# An antibody Fv against ribosomal silencing factor RsfS

The target is RsfS from Actinomycetota, a protein that keeps the ribosomal subunits from joining. The site spans a stretch of beta sheet and neighboring helices, with aromatic and aliphatic side chains bordered by charged ones.

Target sequence: MAATPEALTQARQAAAAADDKLATDIVAIDVSEHLALTDVFVIASAPTDRQVQAIVSGVEKKMHEVGVKPLRREGEREGHWVLLDFGDIVVHVMQAEDRMFYQLERLWKDCPRVPLEGLGAATSPGADEPEGEGEVGV

Starting heavy and light chains: VH: EVQLVQSGAEVKKPGSSVKVSCKASGGTSSFVVYSWVRQAPGQGLEWMGVIILIYDMANYAQKFQGRVTITADESTSTAYMELSSLRSEDTAVYYCARNNLPRRPLESWGQGTLVTVSS VL: NFMLTQPHSVSESPGKTVTISCTRSSGSIGSYSVQWYQQRPGSAPTTVIYENNKRPSGVPDRFSGSIDSSSNSASLTISGLKTEDEADYYCQSRDTSVSSRVFGGGTKLTVL

Here is the predicted structure of the unmutated complex.
């Protein structure tokens, strides 16, 4: 099963909002074959709790503008690892220490990456993303 | 106010396996991790591994890779640690600990389970 | 891999101040948060410091934590020592290269 067009659109919108707030290592992972309710994970990093919180606010604002409210949020107060559950997508905003320690992406390393046109280009992409290659024309 | 209650002490023979349970009560969030930490008699704390509850995803310390399995059952709020191919140096008190995933300390600890490995 | 080295034991009189060191063998102490745990005899550990210098609710403000980049170490400072502070103390940090938590060897605090 592949992620729905609606989930892909939402994932790209969330990723763009995270990028606007200077998130790093932004990846989107099609997890639709492994999860019944969620099609796409968006994972982004920042070095501080304040920057994590800014990214979270930017993502929530963008999603609200397109009519999508979070079903669940966890960890925003601490700003170390924030989960924003929008249903069709889940956004993880993590400090680099937590992202490297938990290696959440390893569980999904065999899942397809969702191409993100130009987002996070200055960072180290996930293992499946070729270095320096832009998104093909979608 | 999360309370963790572990299964009782066990005596095991070398080469066998042990499975320790850790039941949580009083918690409302599923965005948590369970960690297992052991302490040999007169020794310090040694981290064994962690499970991320909502993703059923475990990471293990390299020392225990291949011998430890950490699982959880969200419906019963219970985490498990199974250690196989037991040796005498595995004699220890085994603790479970729980924290909300956004926080970094091991905030709630079980009472510990003594596992004695002897012939 | 790295190690966290603590003194084996420290002692001090009631009312005085003690500092317990925790030295990281490789990588920067400042790159990863340091936690401190207290363990009284026969009991499970409890958190006294997290994220280098923060106290959980219920931990007295006479417990404090700090980082010293020049010595690549963390410190737990306990002022106004009480007999109830007599315990083992462990520092802890993360080894993200192997997704592990690393504890220091522990320090036995004796309050005379």
């Amino acid at each position: 099963m592949a992620a729905t067009p609606e989930a892909l659109t939402q994932a790209r919108q969330a990723a763009a909002a995270a990028d606007d707030k200077l998130a790093t290592d932004i990846v989107a992972i099609d997890v639709s074959e492994h999860l019944a309710l969620t099609d796409v994970f968006v994972i982004a990093s920042a070095p501080t709790d304040r920057q994590v919180q800014a990214i979270v606010s930017g993502v929530e604002k963008k999603m609200h503008e397109v009519g999508v409210k979070p079903l669940r949020r966890e960890g925003e107060r601490e700003g170390h690892w924030v989960l924003l559950d929008f249903g069709d997508i889940v956004v993880h905003v993590m400090q680099a220490e937590d992202r490297m320690f938990y290696q959440l992406e390893r569980l999904w390393k065999d899942c397809p990456r969702v191409p993100l046109e130009g987002l996070g280009a200055a960072t180290s992409p996930g293992a499946d993303e070729p270095e320096g290659e832009g998104e093909v024309g979608v | 106010e999360v309370q963790l209650v572990q299964s009782g002490a066990e005596v095991k023979k070398p080469g066998s396996s042990v499975k320790v349970s850790c039941k949580a009560s009083g918690g409302t969030s599923s965005f948590v991790v369970y960690s297992w930490v052991r302490q040999a008699p007169g020794q310090g704390l040694e981290w064994m591994g962690v499970i991320i509850l909502i993703y059923d995803m475990a990471n293990y310390a390299q020392k225990f890779q291949g011998r430890v399995t950490i699982t959880a059952d969200e419906s019963t709020s219970t985490a498990y640690m199974e250690l196989s191919s037991l040796r005498s140096e595995d004699t220890a008190v085994y603790y479970c600990a729980r924290n909300n995933l956004p926080r970094r300390p091991l905030e709630s600890w079980g009472q510990g389970t003594l596992v004695t490995v002897s012939s | 891999n790295f190690m966290l080295t603590q003194p084996h034991s420290v002692s001090e009189s009631p009312g005085k101040t003690v500092t317990i060191s925790c030295t990281r063998s490789s990588g920067s102490i400042g790159s990863y948060s340091v936690q401190w745990y207290q363990q009284r005899p026969g009991s499970a550990p409890t958190t006294v410091i997290y994220e280098n210098n923060k106290r959980p609710s219920g931990v007295p403000d006479r417990f404090s934590g700090s980082i010293d980049s020049s010595s690549n170490s963390a410190s737990l400072t306990i002022s106004g020592l009480k007999t109830e502070d007599e315990a083992d103390y462990y520092c802890q940090s993360r080894d993200t290269s192997v997704s592990s938590r690393v504890f220091g060897g522990g320090t036995k605090l004796t309050v005379l």

Numbering runs sequentially along each chain, without an antibody scheme. All the structures and binding effects described here are predictions, not measurements. Each variant is built on, and compared with, the best design so far, called the reference.

## Heavy CDR2 and the surrounding contacts

The bottom line on heavy Y55V with light Y32F and S33T is far poorer predicted binding. In the reference, heavy Tyr55 lies among target Phe41, His92, Leu104, Leu107 and Trp108 and hydrogen-bonds to His92, while both light residues meet target Glu97. The variant cannot be placed reliably. Valine lacks tyrosine's reach and hydroxyl, a plausible cause, though the replacements are not separated.

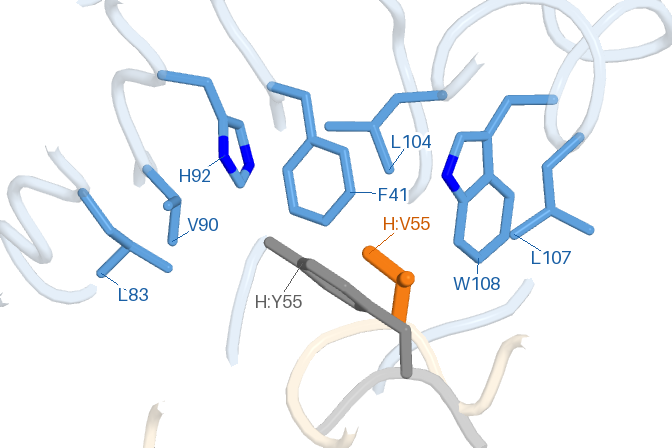
Heavy Y55V, with the old side chain gray, the new one orange, and target residues including Phe41, His92 and Trp108 blue. Throughout, dashed lines are the polar contacts of just the one model drawn; the text follows the consensus of the predictions, so the two can differ.

For heavy S30N and L101I with light T96D, the model gives severely impaired binding and no dependable pose. In the reference, heavy Ser30 hydrogen-bonds to target Arg72, heavy Leu101 rests on Trp81 and Tyr102, and light Thr96 lies against Met100 and Phe101. Aspartate may suit that last, nonpolar patch poorly.

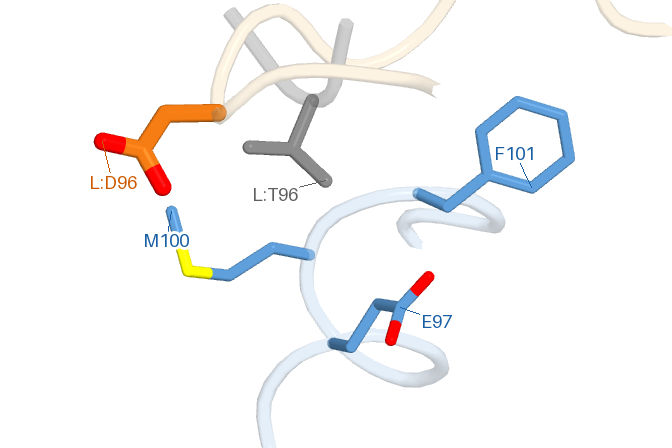
Light T96D laid onto the reference pose, beside target Glu97, Met100 and Phe101.

Heavy N59Y with light Y32K and S33K is computed to be strongly unfavorable. Heavy Asn59 normally hydrogen-bonds to target Arg106 and the Tyr102 backbone, a geometry tyrosine is unlikely to reproduce. Lysines near target Glu97 might look attractive, but without a trustworthy pose their effect is unclear.

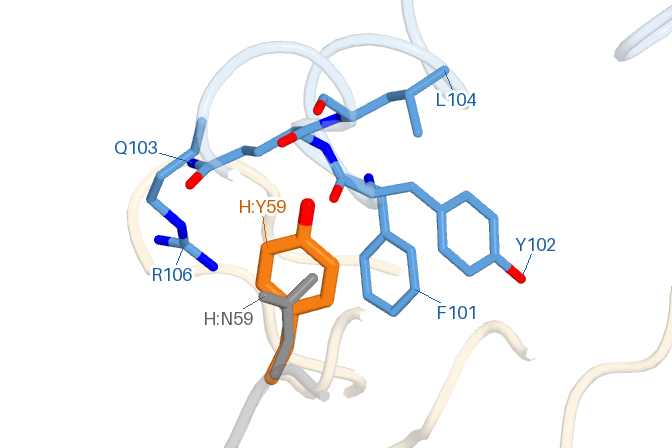
Heavy N59Y laid onto the reference pose, near target Tyr102 and Arg106.

Here we examine heavy M57I, N99Y and L101F, and predicted binding is greatly diminished. In the reference, heavy Met57 lies along target Leu104, Arg106 and Leu107, while heavy Asn99 only grazes Tyr102. Two new rings near target Tyr102 could crowd the interface, and branched isoleucine may fit less well than methionine, but the modelled complex is too uncertain to tell.

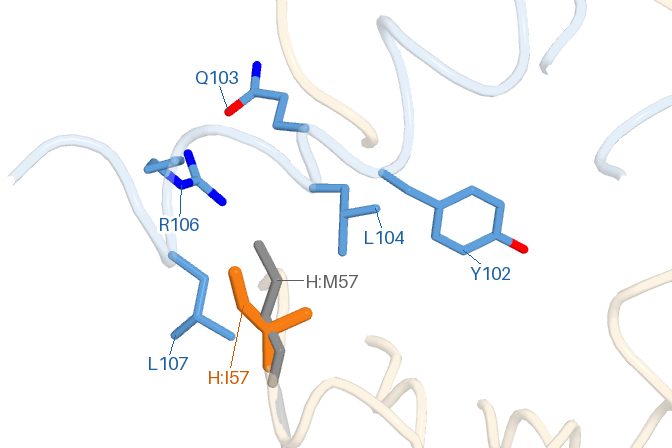
Heavy M57I laid onto the reference pose, beside target Leu104, Arg106 and Leu107.

## The CDR3 loops and the target's helices

Heavy I54Y and R103K with light T96M leave predicted binding essentially unaffected. Heavy Tyr54 engages target Arg72 and Leu83, which isoleucine hardly reached. Heavy Lys103 adds a salt bridge to target Glu78, and light Met96 extends to Glu97. Heavy Pro102 picks up target Trp81 and Tyr102, but heavy Val33 and Leu101 lose their aromatic contacts. Gains and losses may cancel, and the reference stays.

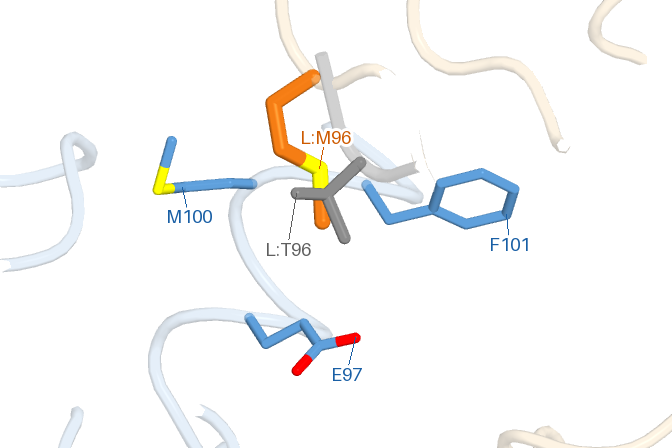
Light T96M with target Glu97, Met100 and Phe101.

The model returns much weaker binding for heavy L101F and R104L with light E51Q. Heavy Leu104 still meets target His80 but gives up arginine's salt bridges to Glu97 and Asp98 and its hydrogen bond to Gln95. Heavy Phe101 keeps target Trp81 and loses Tyr102, while light Gln51 preserves the bond to His80. The lost contacts point toward the heavy replacements without distinguishing them.

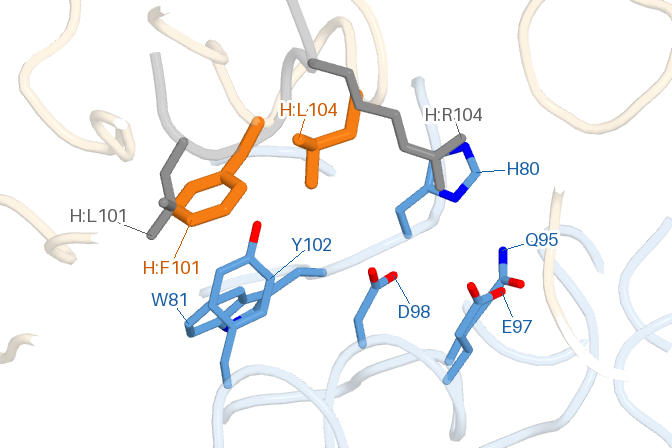
Heavy R104L and L101F with target His80, Trp81, Glu97, Asp98 and Tyr102.

Heavy F31S with light T96L and S99E is predicted to be highly unfavorable, and no reliable complex emerges. Serine removes the heavy-chain ring that covers target Glu74, Trp81 and Leu83. Light Ser99 ordinarily hydrogen-bonds to target Gln103 and the Phe101 backbone, where glutamate may be too long. Leucine seems the mildest change, given its nonpolar neighbors.

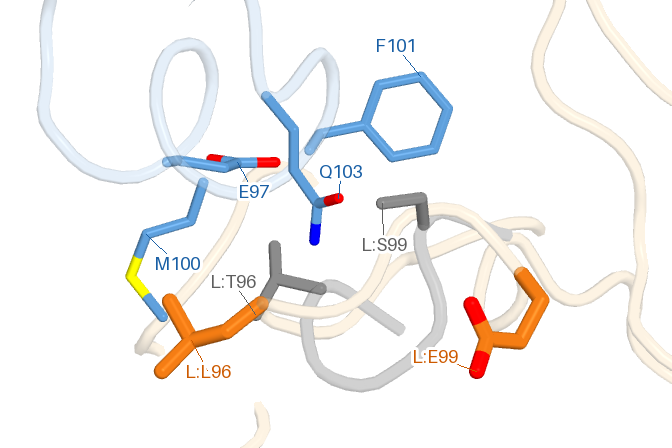
Light S99E and T96L laid onto the reference pose, near target Met100, Phe101 and Gln103.

With heavy Y55A and R104Y and light R101K, expected binding is sharply diminished. The pose is uncertain, but alanine presumably leaves the heavy Tyr55 pocket empty. Heavy Tyr104 cannot form arginine's salt bridges, and light Lys101 lacks the flat guanidinium group that may suit target Phe101.

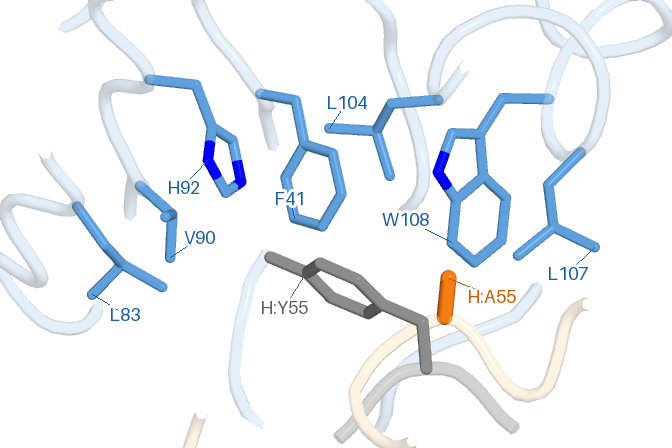
Heavy Y55A laid onto the reference pose, among target Phe41, His92, Leu104 and Trp108.

## Light CDR1 and its neighboring loops

For light Y32N alone, the verdict is improved predicted binding, and this becomes the reference. Tyrosine leaned on target Glu97, whereas asparagine scarcely reaches it, and heavy Arg104 also loses its salt bridge to that residue. These contacts do not explain the gain.

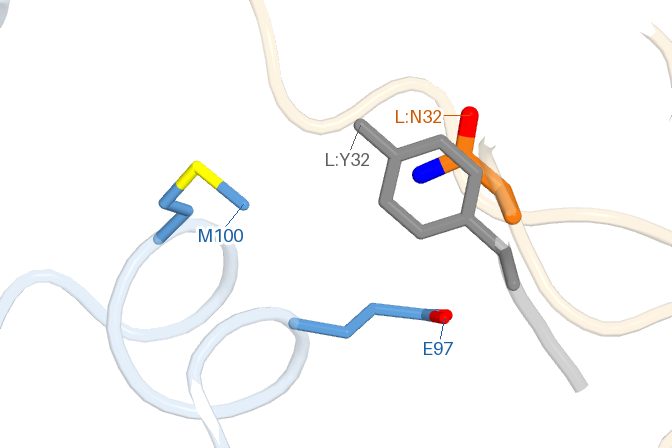
Light Y32N with target Glu97 and Met100.

Modelling heavy Y55G and R103T with light N32Y gives badly impaired binding, in a different pose. Heavy Gly55 merely brushes target Leu107, heavy Thr103 meets Tyr102 instead of Glu78, and light Tyr32 lands on Glu78 and His80. Every variant that shrinks heavy Tyr55 fares far worse, which suggests an anchor, although each carries other replacements.

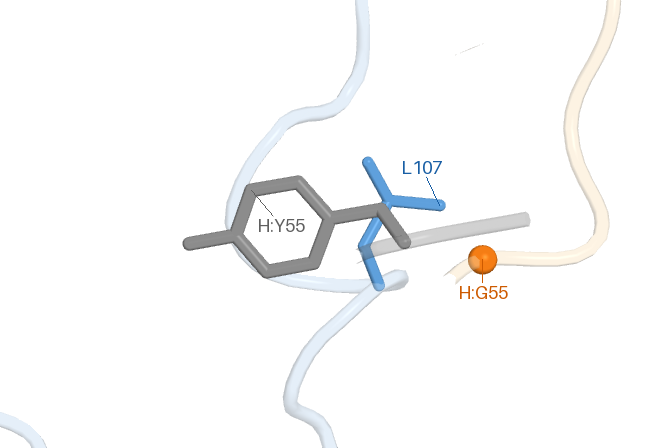
Heavy Y55G near target Leu107, with the old binder laid onto the new pose.

Heavy R103K with light T96W and S99H is unfavorable in the prediction. Heavy Lys103 stays against target Glu78 but approaches the like-charged Arg77. Light Trp96 trades target Phe101 for Glu97, and light His99 keeps Gln103 while its bond to the target backbone moves from Phe101 to Met100. Either repulsion or a looser hold on Phe101 could be responsible.

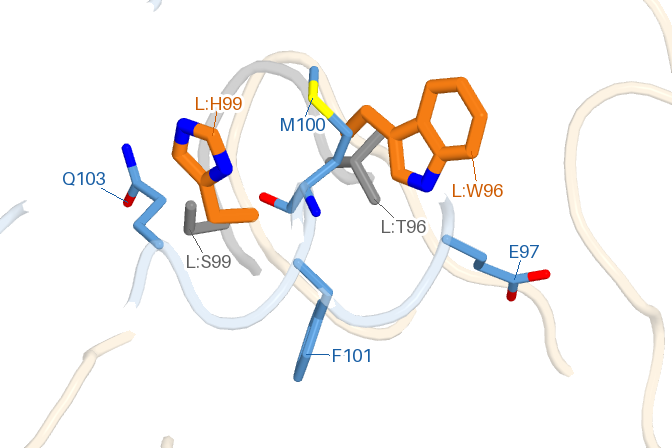
Light S99H and T96W with target Glu97, Met100, Phe101 and Gln103.

## Heavy CDR3 and the acidic rim

Here we examine heavy S29T and R104W with light S31F. Predicted binding is enhanced, and all three enter the reference. Heavy Thr29 keeps serine's hydrogen bond to target Glu74, and light Phe31 remains at the fringe of Glu97. Heavy Trp104 forfeits the salt bridge to target Asp98 and only skims Asp98 and Tyr102. The heavy Ala58 backbone gains a bond to target Arg106, but it did so in the preceding variant too, so the contacts offer no clear cause.

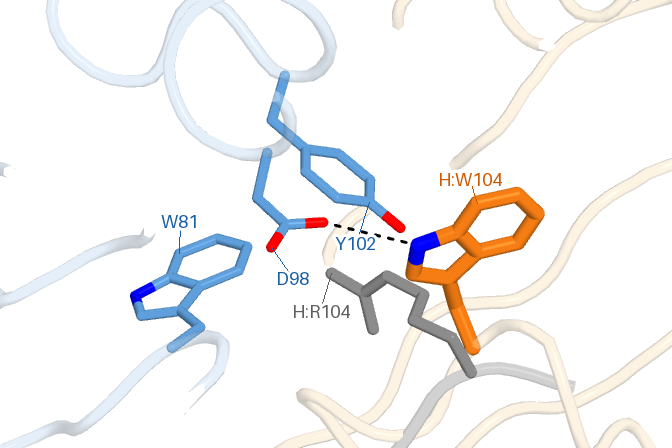
Heavy R104W with target Trp81, Asp98 and Tyr102.

The upshot of heavy P102S and W104R with light S100I is little change in predicted binding, so the reference holds. Heavy Ser102 exchanges proline's packing against target Gly75 and Glu78 for hydrogen bonds to Glu74 and the Gly75 backbone. Heavy Arg104 meets target His80 and recovers the Asp98 salt bridge. Light Ile100, like serine, hardly reaches target Phe101.

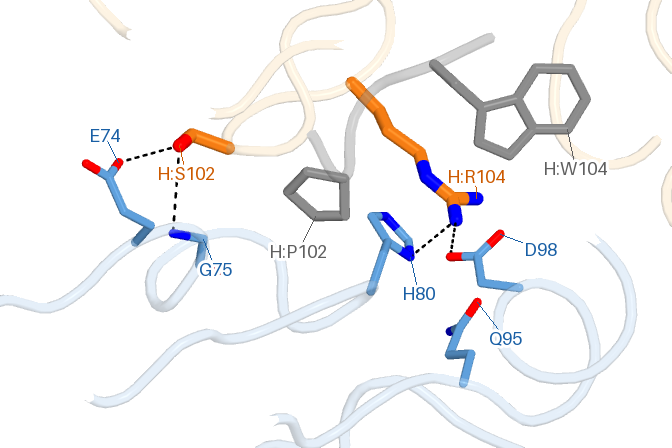
Heavy P102S and W104R near target Glu74, Gly75, His80 and Asp98, with the old binder laid onto the new pose.

The model reports roughly unaltered binding for heavy S30K with light R94H and R101Y, and none is kept. Heavy Lys30 lets go of target Arg72. Light His94 replaces salt bridges to target Glu97 and Asp98 with a hydrogen bond to Glu97, while light Tyr101 stays on Phe101. The pose shifts, shedding some packing elsewhere but bringing heavy Trp104 against both acids, which may compensate.

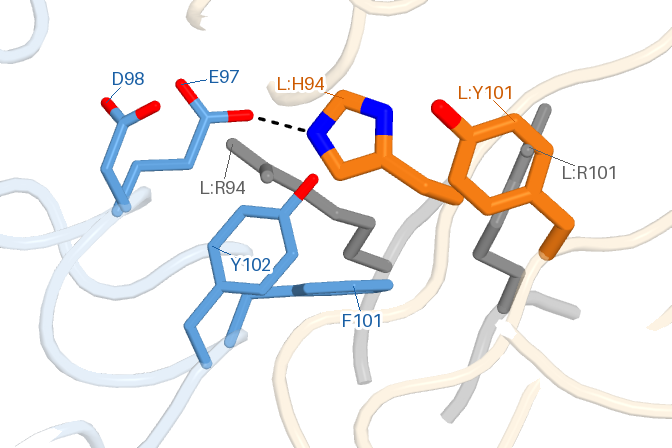
Light R94H and R101Y with target Glu97, Asp98, Phe101 and Tyr102.

Light F31S alone has no appreciable predicted effect, and the reference keeps phenylalanine. The pose shifts, but either side chain only grazes target Glu97. The earlier gain therefore probably owes more to the accompanying heavy replacements.

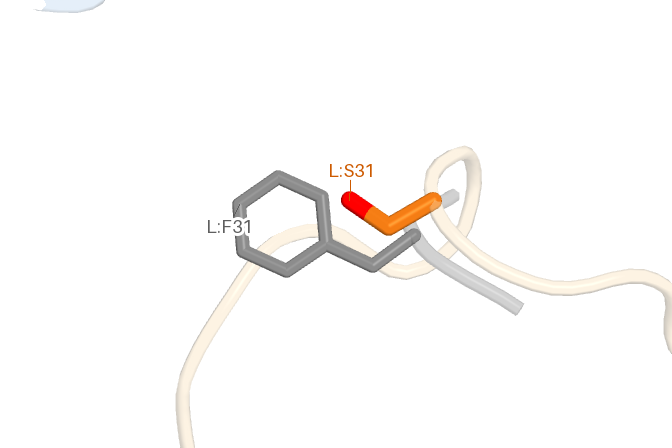
Light F31S, with no target residue close enough to draw.

With heavy T29S and P102S and light S100I, predicted binding is enhanced, and all three are carried forward. Heavy position 29 loses its hydrogen bond to target Glu74, while heavy Ser102 forms one in place of proline's packing. Light Ile100 remains marginal to target Phe101. The same Ser102 and Ile100 pair brought no gain alongside heavy Thr29 and Arg104, so one or both of those positions probably matter.

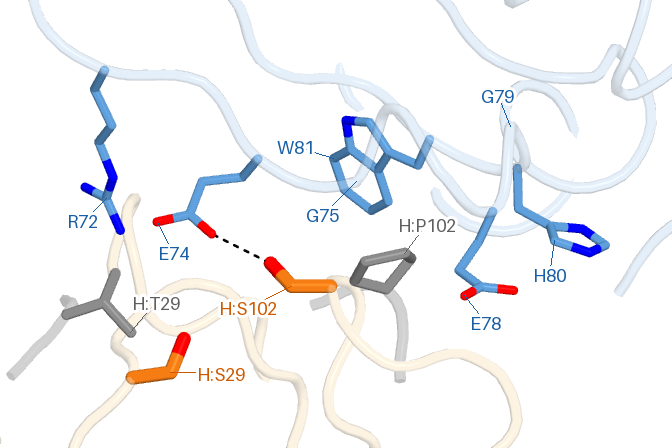
Heavy P102S and T29S with target residues including Glu74, Gly75 and Glu78.

## The whole interface

This last variant is the best overall, with predicted binding far better than the start and a confidently modelled interface. It carries heavy P102S and R104W and light S31F, Y32N and S100I.

Final heavy and light chains: VH: EVQLVQSGAEVKKPGSSVKVSCKASGGTSSFVVYSWVRQAPGQGLEWMGVIILIYDMANYAQKFQGRVTITADESTSTAYMELSSLRSEDTAVYYCARNNLSRWPLESWGQGTLVTVSS VL: NFMLTQPHSVSESPGKTVTISCTRSSGSIGFNSVQWYQQRPGSAPTTVIYENNKRPSGVPDRFSGSIDSSSNSASLTISGLKTEDEADYYCQSRDTSVSIRVFGGGTKLTVL

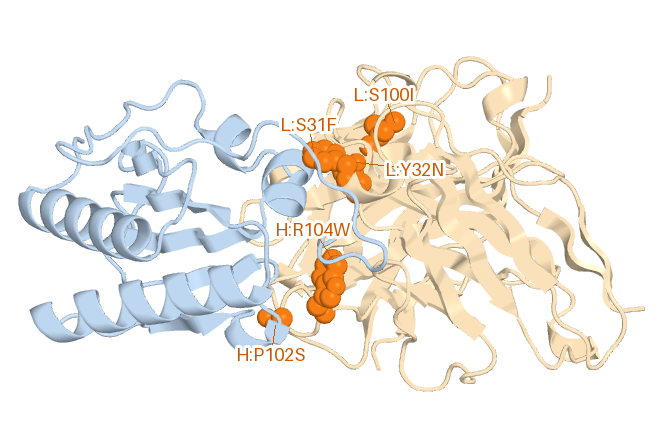
The final complex, with the target pale blue, the binder pale orange, and side chains that differ from the start as orange spheres.

The predictions favor a binder that covers the target's hydrophobic surface. Heavy Tyr55 supplies a large, hydrogen-bonding aromatic beside target His92, flanked by flexible heavy Met57. Nonpolar heavy Phe31, Ile52 and Leu101 cover target Trp81, while heavy Trp47 and light Thr96 and Arg101 surround target Phe101. Compact polar side chains at heavy 59 and light 99 bond to the target backbone.

At the rim, the predictions prefer asparagine to tyrosine at light 32, the only gain traced to a single replacement. In combination they also favor heavy Ser102 near target Glu74 and heavy Trp104, which ends up against target Glu78 and His80. Salt bridges to target Glu97 and Asp98 appear negotiable. The changes to avoid, all inferred from combined replacements, are shrinking heavy Tyr55 or Phe31, replacing heavy Leu101, and putting bulky or charged side chains at heavy 59 or light 99.